Q: Which surface of the target does this minibinder cover?

A: A patch of strands, with neighboring loops and helices, on the transcriptional regulator MraZ.

Q: The target sequence is: MLLTGEYIVRIDEKGRVSIPSKLRALLGVSQVVVTKGFDGECLAIFTPQFFDETVTNAIAGADGLQILSPTVRKFTRKFVSPSQNVDLDSNGRINIPPSLREHAQLELKQEIVLIGMGKYIELWNKEKYEALDSDESISDLAQELSRMNRS

The starting binder is: SRADKLFEKILASLKKFLQKLGGKKITLTHKKLPKDFGRDAYEILVNLSKMKDPKKDYNKIAHHLFKNFDEPDIVDPIVKPSIVTIDITINN

A model of the two together, with the target as the first chain:
Amino acid sequence: MLLTGEYIVRIDEKGRVSIPSKLRALLGVSQVVVTKGFDGECLAIFTPQFFDETVTNAIAGADGLQILSPTVRKFTRKFVSPSQNVDLDSNGRINIPPSLREHAQLELKQEIVLIGMGKYIELWNKEKYEALDSDESISDLAQELSRMNRS
Amino acid sequence: SRADKLFEKILASLKKFLQKLGGKKITLTHKKLPKDFGRDAYEILVNLSKMKDPKKDYNKIAHHLFKNFDEPDIVDPIVKPSIVTIDITINN
């Protein structure tokens, strides 16, 4: 089941964000992993299982110890090291760690955007999200993805 | 109940705001939802189909609710621009 939808929520004065009930039901967990997102200055929110799978797949190689790769170590410092396990409280909220709030330019009491990305969630500063622009159509992107999957 | 009273305040505030925003062009319905993690939950549907710029109006609605109410968890999922669905969950 895919995590979908765009949601406007508020980060409260304590840095907490409500996870929409539809997304909470699909996540099916009481703890998530929050880290830096893949694009620009956003955050990514994963189930612990999908986070482990994502990291494992990203650094997977055919041979040898992956930590010997400088690229693997750079990826790990940017994506894995800043990650934090965060519990959903009794009201379905997560506390966004201050360092991650700074990375994504999330100010307390502001409106922010949560986006279902299929298997994970992105969290964006609202103005930055609204400023995202792409000339590529859905059809163009689907064609590009099709080429990537062929030898 | 306390949740129902707070929801009525939210609903009244929103109705006043919508009257100023578009008058008769905007209609609103609401219902109580099944509890969410033991909390009272509600749904508000706002029909903006007669408005000139529903995307802009939807953002104004979200901002009004977030600015005026701190306690409830308010989620404004994006549905087709002509109809806005607002989910409200109130802590016990």
């Amino acid at each position: 089941m895919l995590l979908t939808g765009e949601y406007i929520v508020r980060i409260d004065e304590k840095g907490r964000v409500s996870i929409p009930s539809k997304l909470r039901a699909l996540l099916g967990v009481s703890q998530v992993v929050v880290t830096k997102g893949f694009d620009g200055e956003c955050l990514a929110i994963f189930t612990p299982q999908f986070f482990d799978e994502t990291v494992t797949n990203a650094i997977a190689g055919a041979d040898g110890l992956q930590i010997l790769s400088p690229t693997v170590r750079k990826f790990t410092r940017k994506f894995v090291s800043p990650s934090q396990n965060v519990d959903l409280d009794s009201n379905g909220r997560i506390n966004i760690p201050p360092s991650l709030r700074e990375h994504a330019q999330l100010e307390l009491k502001q409106e922010i955007v949560l986006i279902g990305m299929g298997k994970y969630i992105e969290l964006w500063n609202k103005e930055k999200y609204e400023a995202l622009d792409s000339d590529e159509s859905i059809s163009d992107l689907a064609q590009e993805l099709s080429r990537m999957n062929r030898s | 109940s306390r949740a129902d009273k707070l929801f009525e305040k939210i609903l009244a505030s929103l109705k006043k705001f919508l009257q100023k925003l578009g008058g008769k062009k905007i209609t609103l319905t609401h219902k109580k939802l099944p509890k969410d993690f033991g909390r009272d939950a509600y749904e508000i549907l706002v029909n903006l189909s007669k408005m000139k710029d529903p995307k802009k109006d939807y953002n104004k609605i979200a901002h009004h609710l977030f600015k005026n109410f701190d306690e409830p968890d308010i989620v404004d999922p994006i549905v087709k621009p002509s109809i806005v669905t607002i989910d409200i969950t109130i802590n016990n």

What is the evidence?

A: All structures and effects on binding are predictions, with no assay behind them. Each variant is compared with the template, the best design so far.

Q: What does binder Asn91 to Asp do?

A: The starting design has no reliable pose, so this loop residue has no clear partners. The mutation is computed to be unfavorable. The pose stays uncertain, leaving no contacts to explain why.

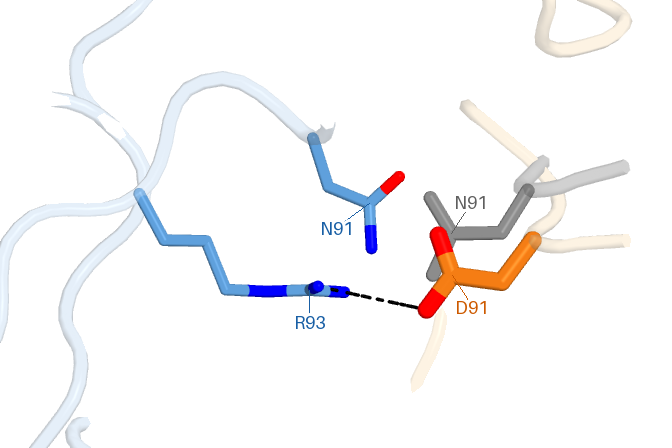
Binder Asn91 to Asp near target Asn91 and Arg93, with the old side chain gray, the new one orange and target residues blue. Dashes in these pictures mark polar contacts in a single prediction; only those that persist from model to model count as bonds in the text.

Q: And Phe66 to His with Asp76 to Leu?

A: They sit in helix 2 and strand 3, also without clear partners. The modelled interaction gets much stronger, and this variant becomes the template. His66 rests against target Ile8, Val9, Arg10 and Glu111, hydrogen bonding to that glutamate, while Leu76 pairs backbones with Ile8. Either mutation could be what settles the pose.

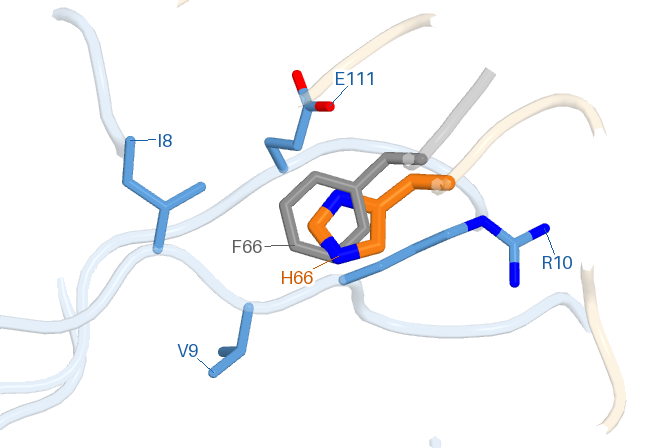
Phe66 to His beside target Ile8, Val9, Arg10 and Glu111.

Q: What about Phe37 to Pro, His66 to Phe, Ile78 to Lys and Asn91 to Asp?

A: Besides His66's contacts, loop residue Phe37 touches target Arg24 and Ala25, Ile78 lies along target Glu6 to Ile8, and binder Asn91 meets target Asn91. The set is computed to be highly unfavorable. Pro37 has no lasting contact, Phe66 lacks the Glu111 hydrogen bond, and Lys78 leaves target Tyr7, so several losses may add up.

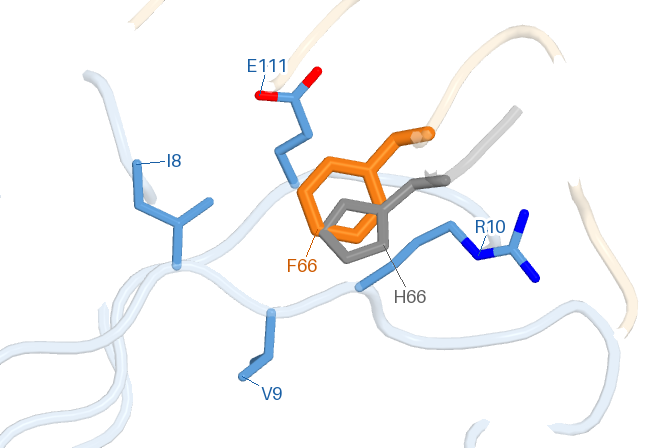
His66 to Phe with target Ile8, Val9, Arg10 and Glu111.

Q: Tyr58 to Val?

A: Tyr58, in helix 2, leans on target Ile8. The modelled interaction gets much weaker. Valine only grazes Ile8 and is probably too short to cover it.

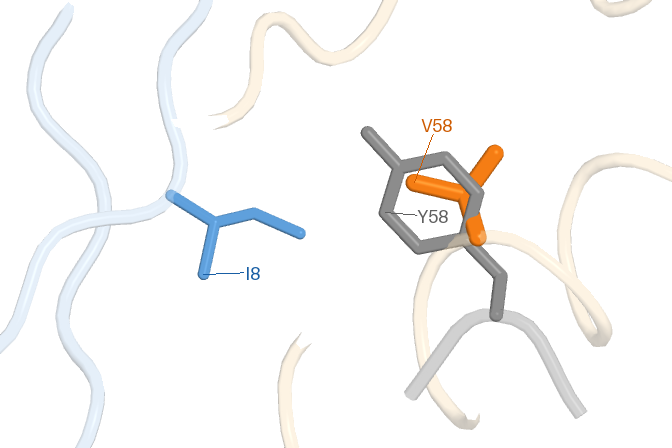
Tyr58 to Val beside target Ile8.

Q: How does Ile78 to Phe fare?

A: Ile78, in strand 3, pairs backbones with target Glu6 and touches Tyr7 and Ile8. The change is computed to be unfavorable. The ring also reaches target Val113, Tyr129 and Glu130, but binder Pro77 loses Tyr7, so the bulk may disturb the strand.

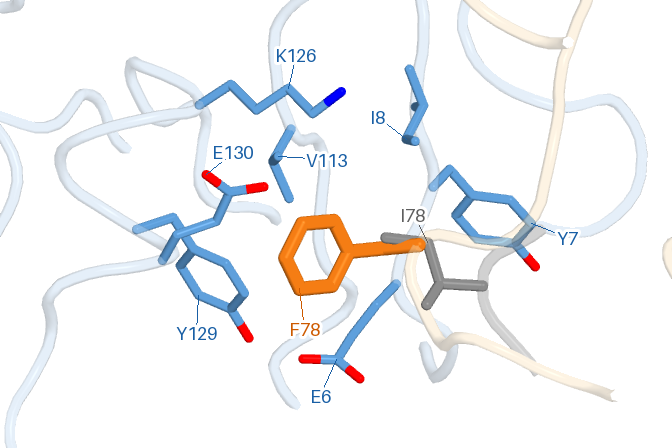
Ile78 to Phe among target Glu6, Tyr7, Ile8, Val113, Tyr129 and Glu130.

Q: Leu76 to His?

A: Leu76 holds target Ile8 through its backbone. The modelled interaction gets far weaker. That bond survives, though binder Ile78 loses target Tyr7. Leucine may support the strand better, but the contacts hardly explain so large an effect.

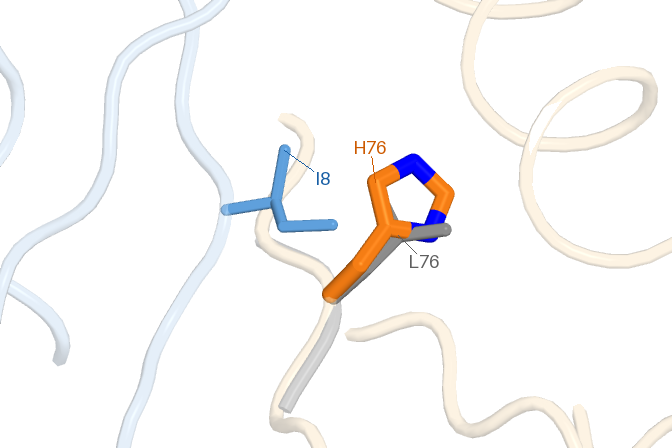
Leu76 to His beside target Ile8.

Q: And its neighbor, Pro77 to Thr?

A: Pro77 lies against target Tyr7. The mutation is computed to be favorable and joins the template. Thr77 keeps that contact and hydrogen bonds to the backbone of target Glu6, plausibly because threonine has donors that proline lacks. Binder Asp36 also gains a salt bridge with target Arg24.

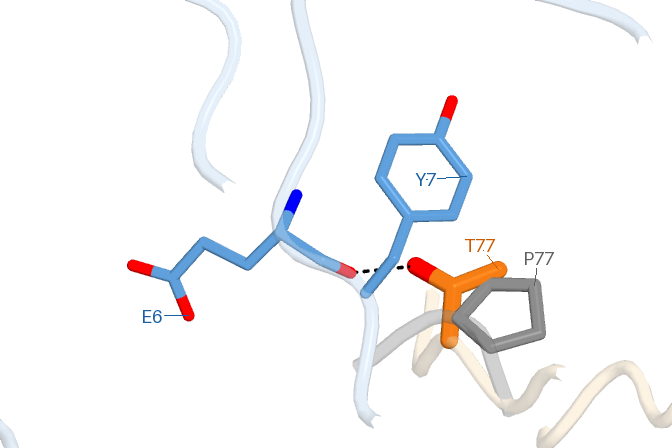
Pro77 to Thr with target Glu6 and Tyr7.

Q: What happens with Arg39 to Glu?

A: This loop arginine bonds to the backbone of target Asn91, near the like charges of target Arg24 and Arg93. The modelled interaction gets weaker. Glu39 forms a salt bridge with Arg93 and still bonds to Asn91, but no longer to its backbone, which may matter more than charge.

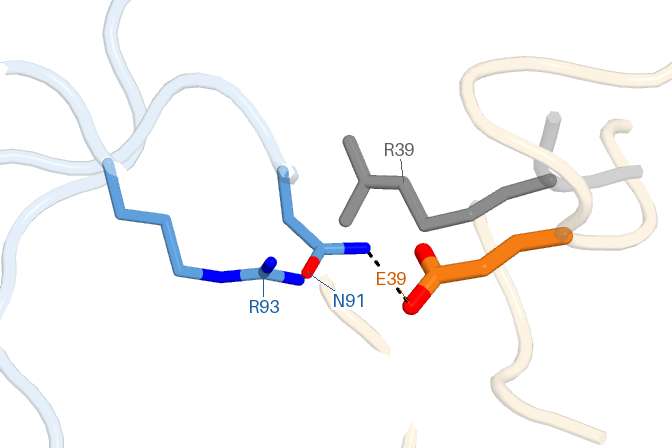
Arg39 to Glu near target Asn91 and Arg93.

Q: Phe37 to Gln, Arg39 to Leu, Tyr58 to Leu and Leu76 to Phe together?

A: The first two touch the target loop around Asn91, and the others meet target Ile8. The combination is computed to be strongly unfavorable. No dependable pose remains, and no single mutation can be blamed.

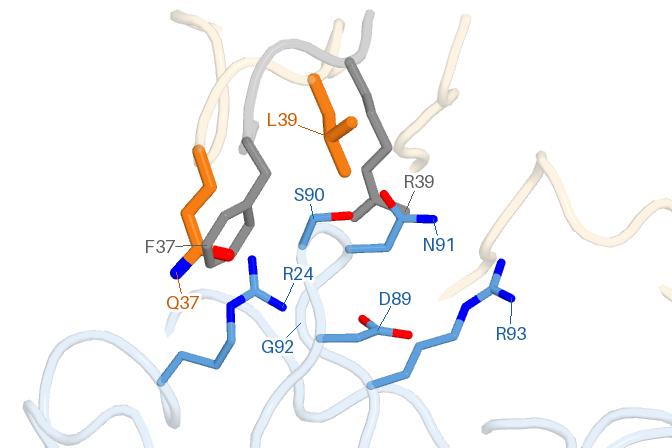
Phe37 to Gln and Arg39 to Leu near target Arg24 and Asp89 through Arg93.

Q: Arg39 to Lys with Tyr42 to Phe?

A: Arg39 holds the backbone of target Asn91, while Tyr42, in strand 2, has no stable partner. The modelled interaction gets weaker. Like glutamate, lysine bonds to Asn91 but misses its backbone, a possible cause. Phe42 makes no lasting contact but could contribute.

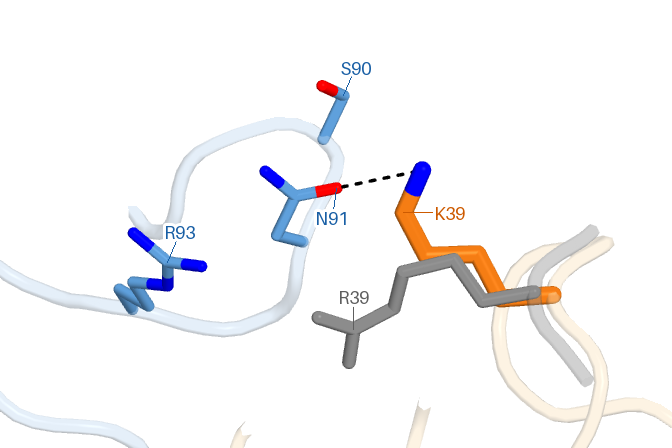
Arg39 to Lys near target Ser90, Asn91 and Arg93.

Q: What of Tyr58 to Phe with His66 to Phe?

A: Both touch target Ile8, and His66 bonds to target Glu111. The pair is computed to be about neutral, so the template stays. Both rings keep their packing, and binder His63 picks up a Glu111 hydrogen bond, perhaps offsetting the one lost.

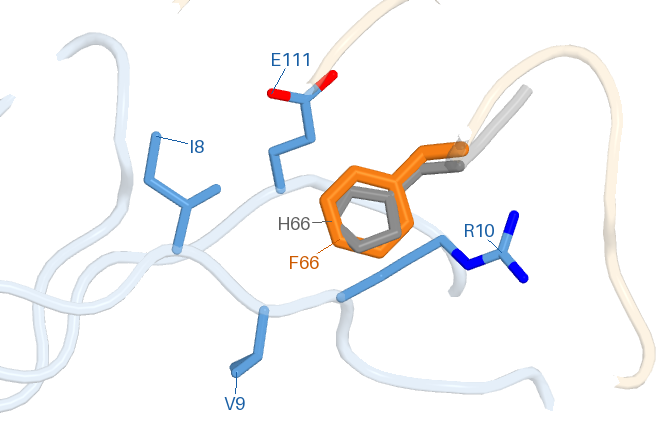
His66 to Phe against target Ile8, Val9, Arg10 and Glu111.

Q: Tyr58 to Leu alone?

A: Tyr58's partner is still target Ile8. The modelled interaction is essentially unchanged, and tyrosine stays. Leucine also covers Ile8, suggesting that reach matters more than aromaticity.

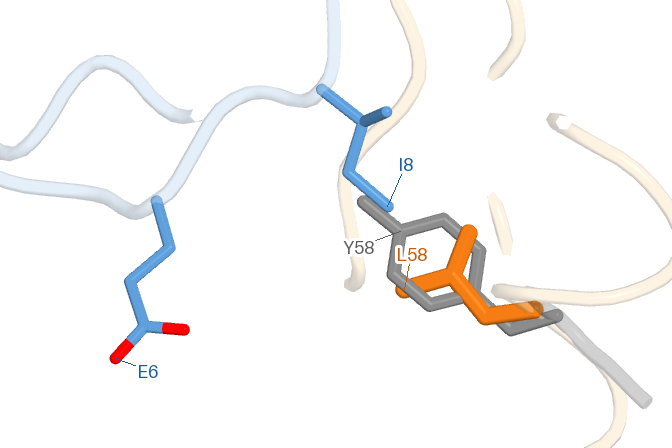
Tyr58 to Leu near target Glu6 and Ile8.

Q: His63 to Arg, Ile78 to Leu, Asp87 to Glu and Asn91 to Asp?

A: His63, in helix 2, makes a backbone hydrogen bond to target Glu111, and binder Asn91 bonds to target Arg93. Ile78 and Asp87 have no steady partners in this template. The modelled interaction gets stronger, and all four are carried forward. Arg63 keeps the backbone bond, Leu78 brushes target Glu6, Glu87 in strand 4 bonds to target Ser21, and Asp91 forms a salt bridge with Arg93. The new polar contacts may help, though none is isolated.

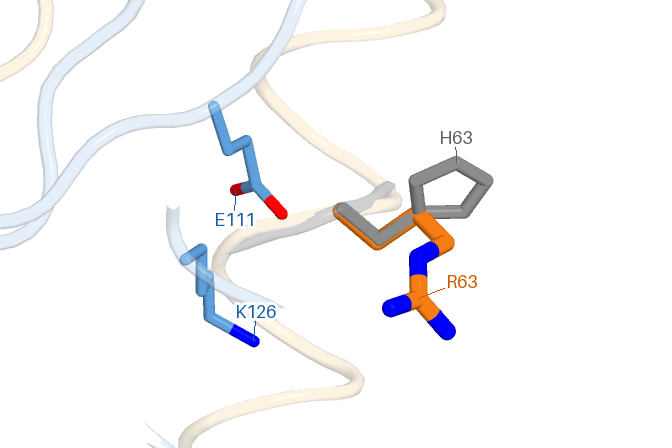
His63 to Arg near target Glu111 and Lys126.

Q: Thr77 to Pro with Asp91 to Asn?

A: Thr77 bonds to the backbone of target Glu6, and Asp91 pairs with target Arg93. This reversal is computed to be very unfavorable. Both links vanish, with Pro77 only skimming the strand and the asparagine turning to target Asn91. At least one link probably matters.

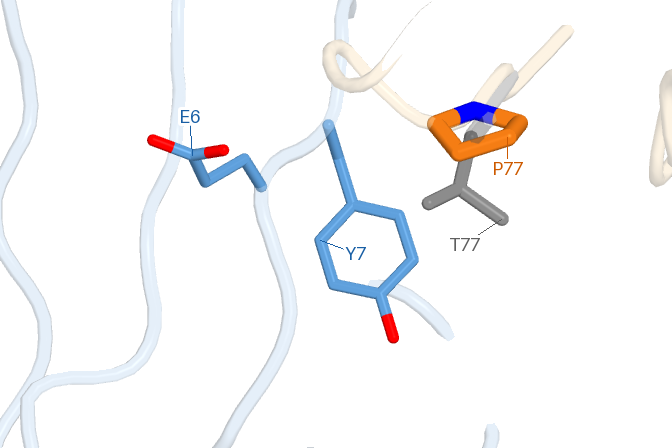
Thr77 to Pro with target Glu6 and Tyr7.

Q: How about Asp36 to Glu with Phe69 to Val?

A: Both are in loops, where Asp36 pairs with target Arg24 and the backbone of Phe69 bonds to target Arg10. The modelled interaction gets weaker. Both links persist, so the contacts leave this unexplained.

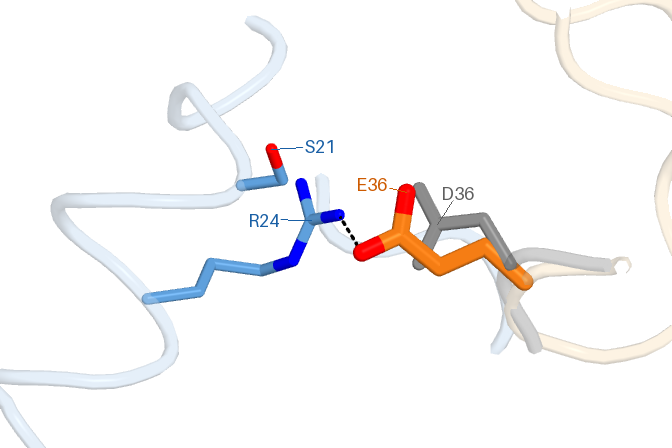
Asp36 to Glu near target Ser21 and Arg24.

Q: Asp36 to Tyr, Asp70 to Glu, Val75 to Phe and Leu76 to Gln?

A: Asp36 pairs with target Arg24, and loop residue Asp70 with target Arg10 and Lys109. Val75 nestles against target Tyr7, Val9 and Pro20, beside Leu76's bond to Ile8. The modelled interaction gets much weaker. Those salt bridges disappear, Glu70 nears the like charge of target Glu13, and Phe75 shifts toward target Ser18 and Ile19, while Gln76 keeps the backbone bond. Charge and shape may both contribute.

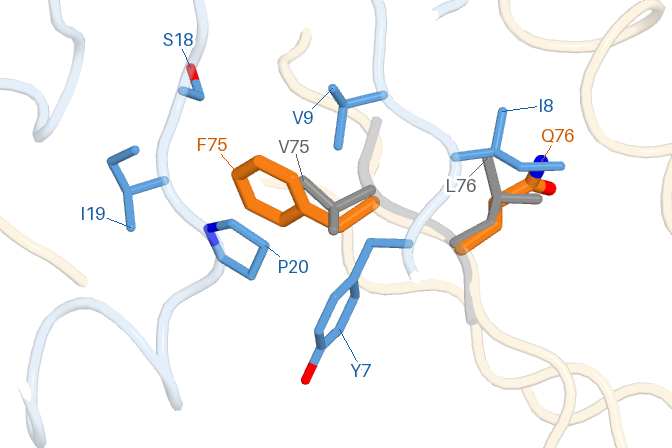
Val75 to Phe and Leu76 to Gln with target Tyr7 through Val9 and Ser18 through Pro20.

Q: Leu76 to Ile with Asp91 to Tyr?

A: Leu76 bonds to target Ile8, and Asp91 pairs with target Arg93. The variant is computed to be unfavorable. Ile76 keeps the backbone bond, while Tyr91 trades the salt bridge for packing and a hydrogen bond. The lost charge or isoleucine's branching could be responsible.

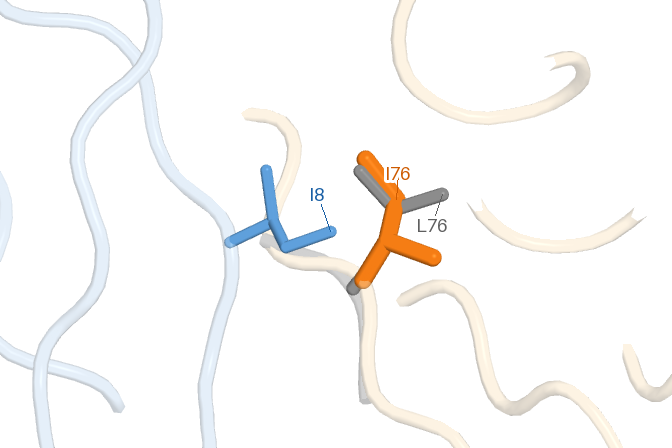
Leu76 to Ile beside target Ile8.

Q: Asp36 to Glu with Ala62 to Ser?

A: Asp36 pairs with target Arg24, and Ala62, in helix 2, touches target Ile8. The modelled interaction stays about level, and neither mutation is kept. Both contacts remain, which may explain the tolerance, and Ser62 adds a hydrogen bond to target Glu111.

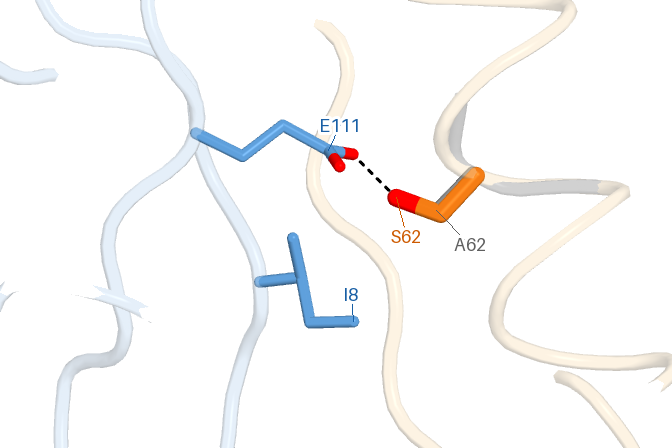
Ala62 to Ser near target Ile8 and Glu111.

Q: Which design is best overall?

A: The one carrying His63 to Arg, Phe66 to His, Asp76 to Leu, Pro77 to Thr, Ile78 to Leu, Asp87 to Glu and Asn91 to Asp. Its interface is confidently predicted, and its modelled interaction is much stronger than at the start.

Its sequence is: SRADKLFEKILASLKKFLQKLGGKKITLTHKKLPKDFGRDAYEILVNLSKMKDPKKDYNKIARHLHKNFDEPDIVLTLVKPSIVTIEITIDN

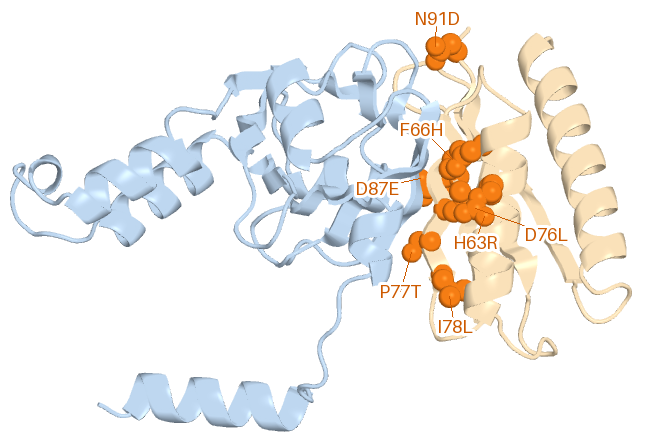
The final complex, with the target pale blue, the binder pale orange and side chains that differ from the start as orange spheres.

Q: What does this target want from a binder?

A: The predictions favor a strand paired along target Glu6 to Ile8, with compact Val75, Leu76 and hydrogen-bonding Thr77. Helix 2 covers Ile8, using a ring at binder position 66 and tyrosine, phenylalanine or leucine at 58. Around this core, acidic binder residues 36, 70 and 91 meet target Arg24, Arg10 with Lys109, and Arg93, respectively, while binder Phe37 and Arg39 hold the loop around target Asn91.

In the binder, the predictions disfavor valine at 58, histidine at 76, proline at 77, phenylalanine at 78 and replacing Arg39, even to gain a salt bridge.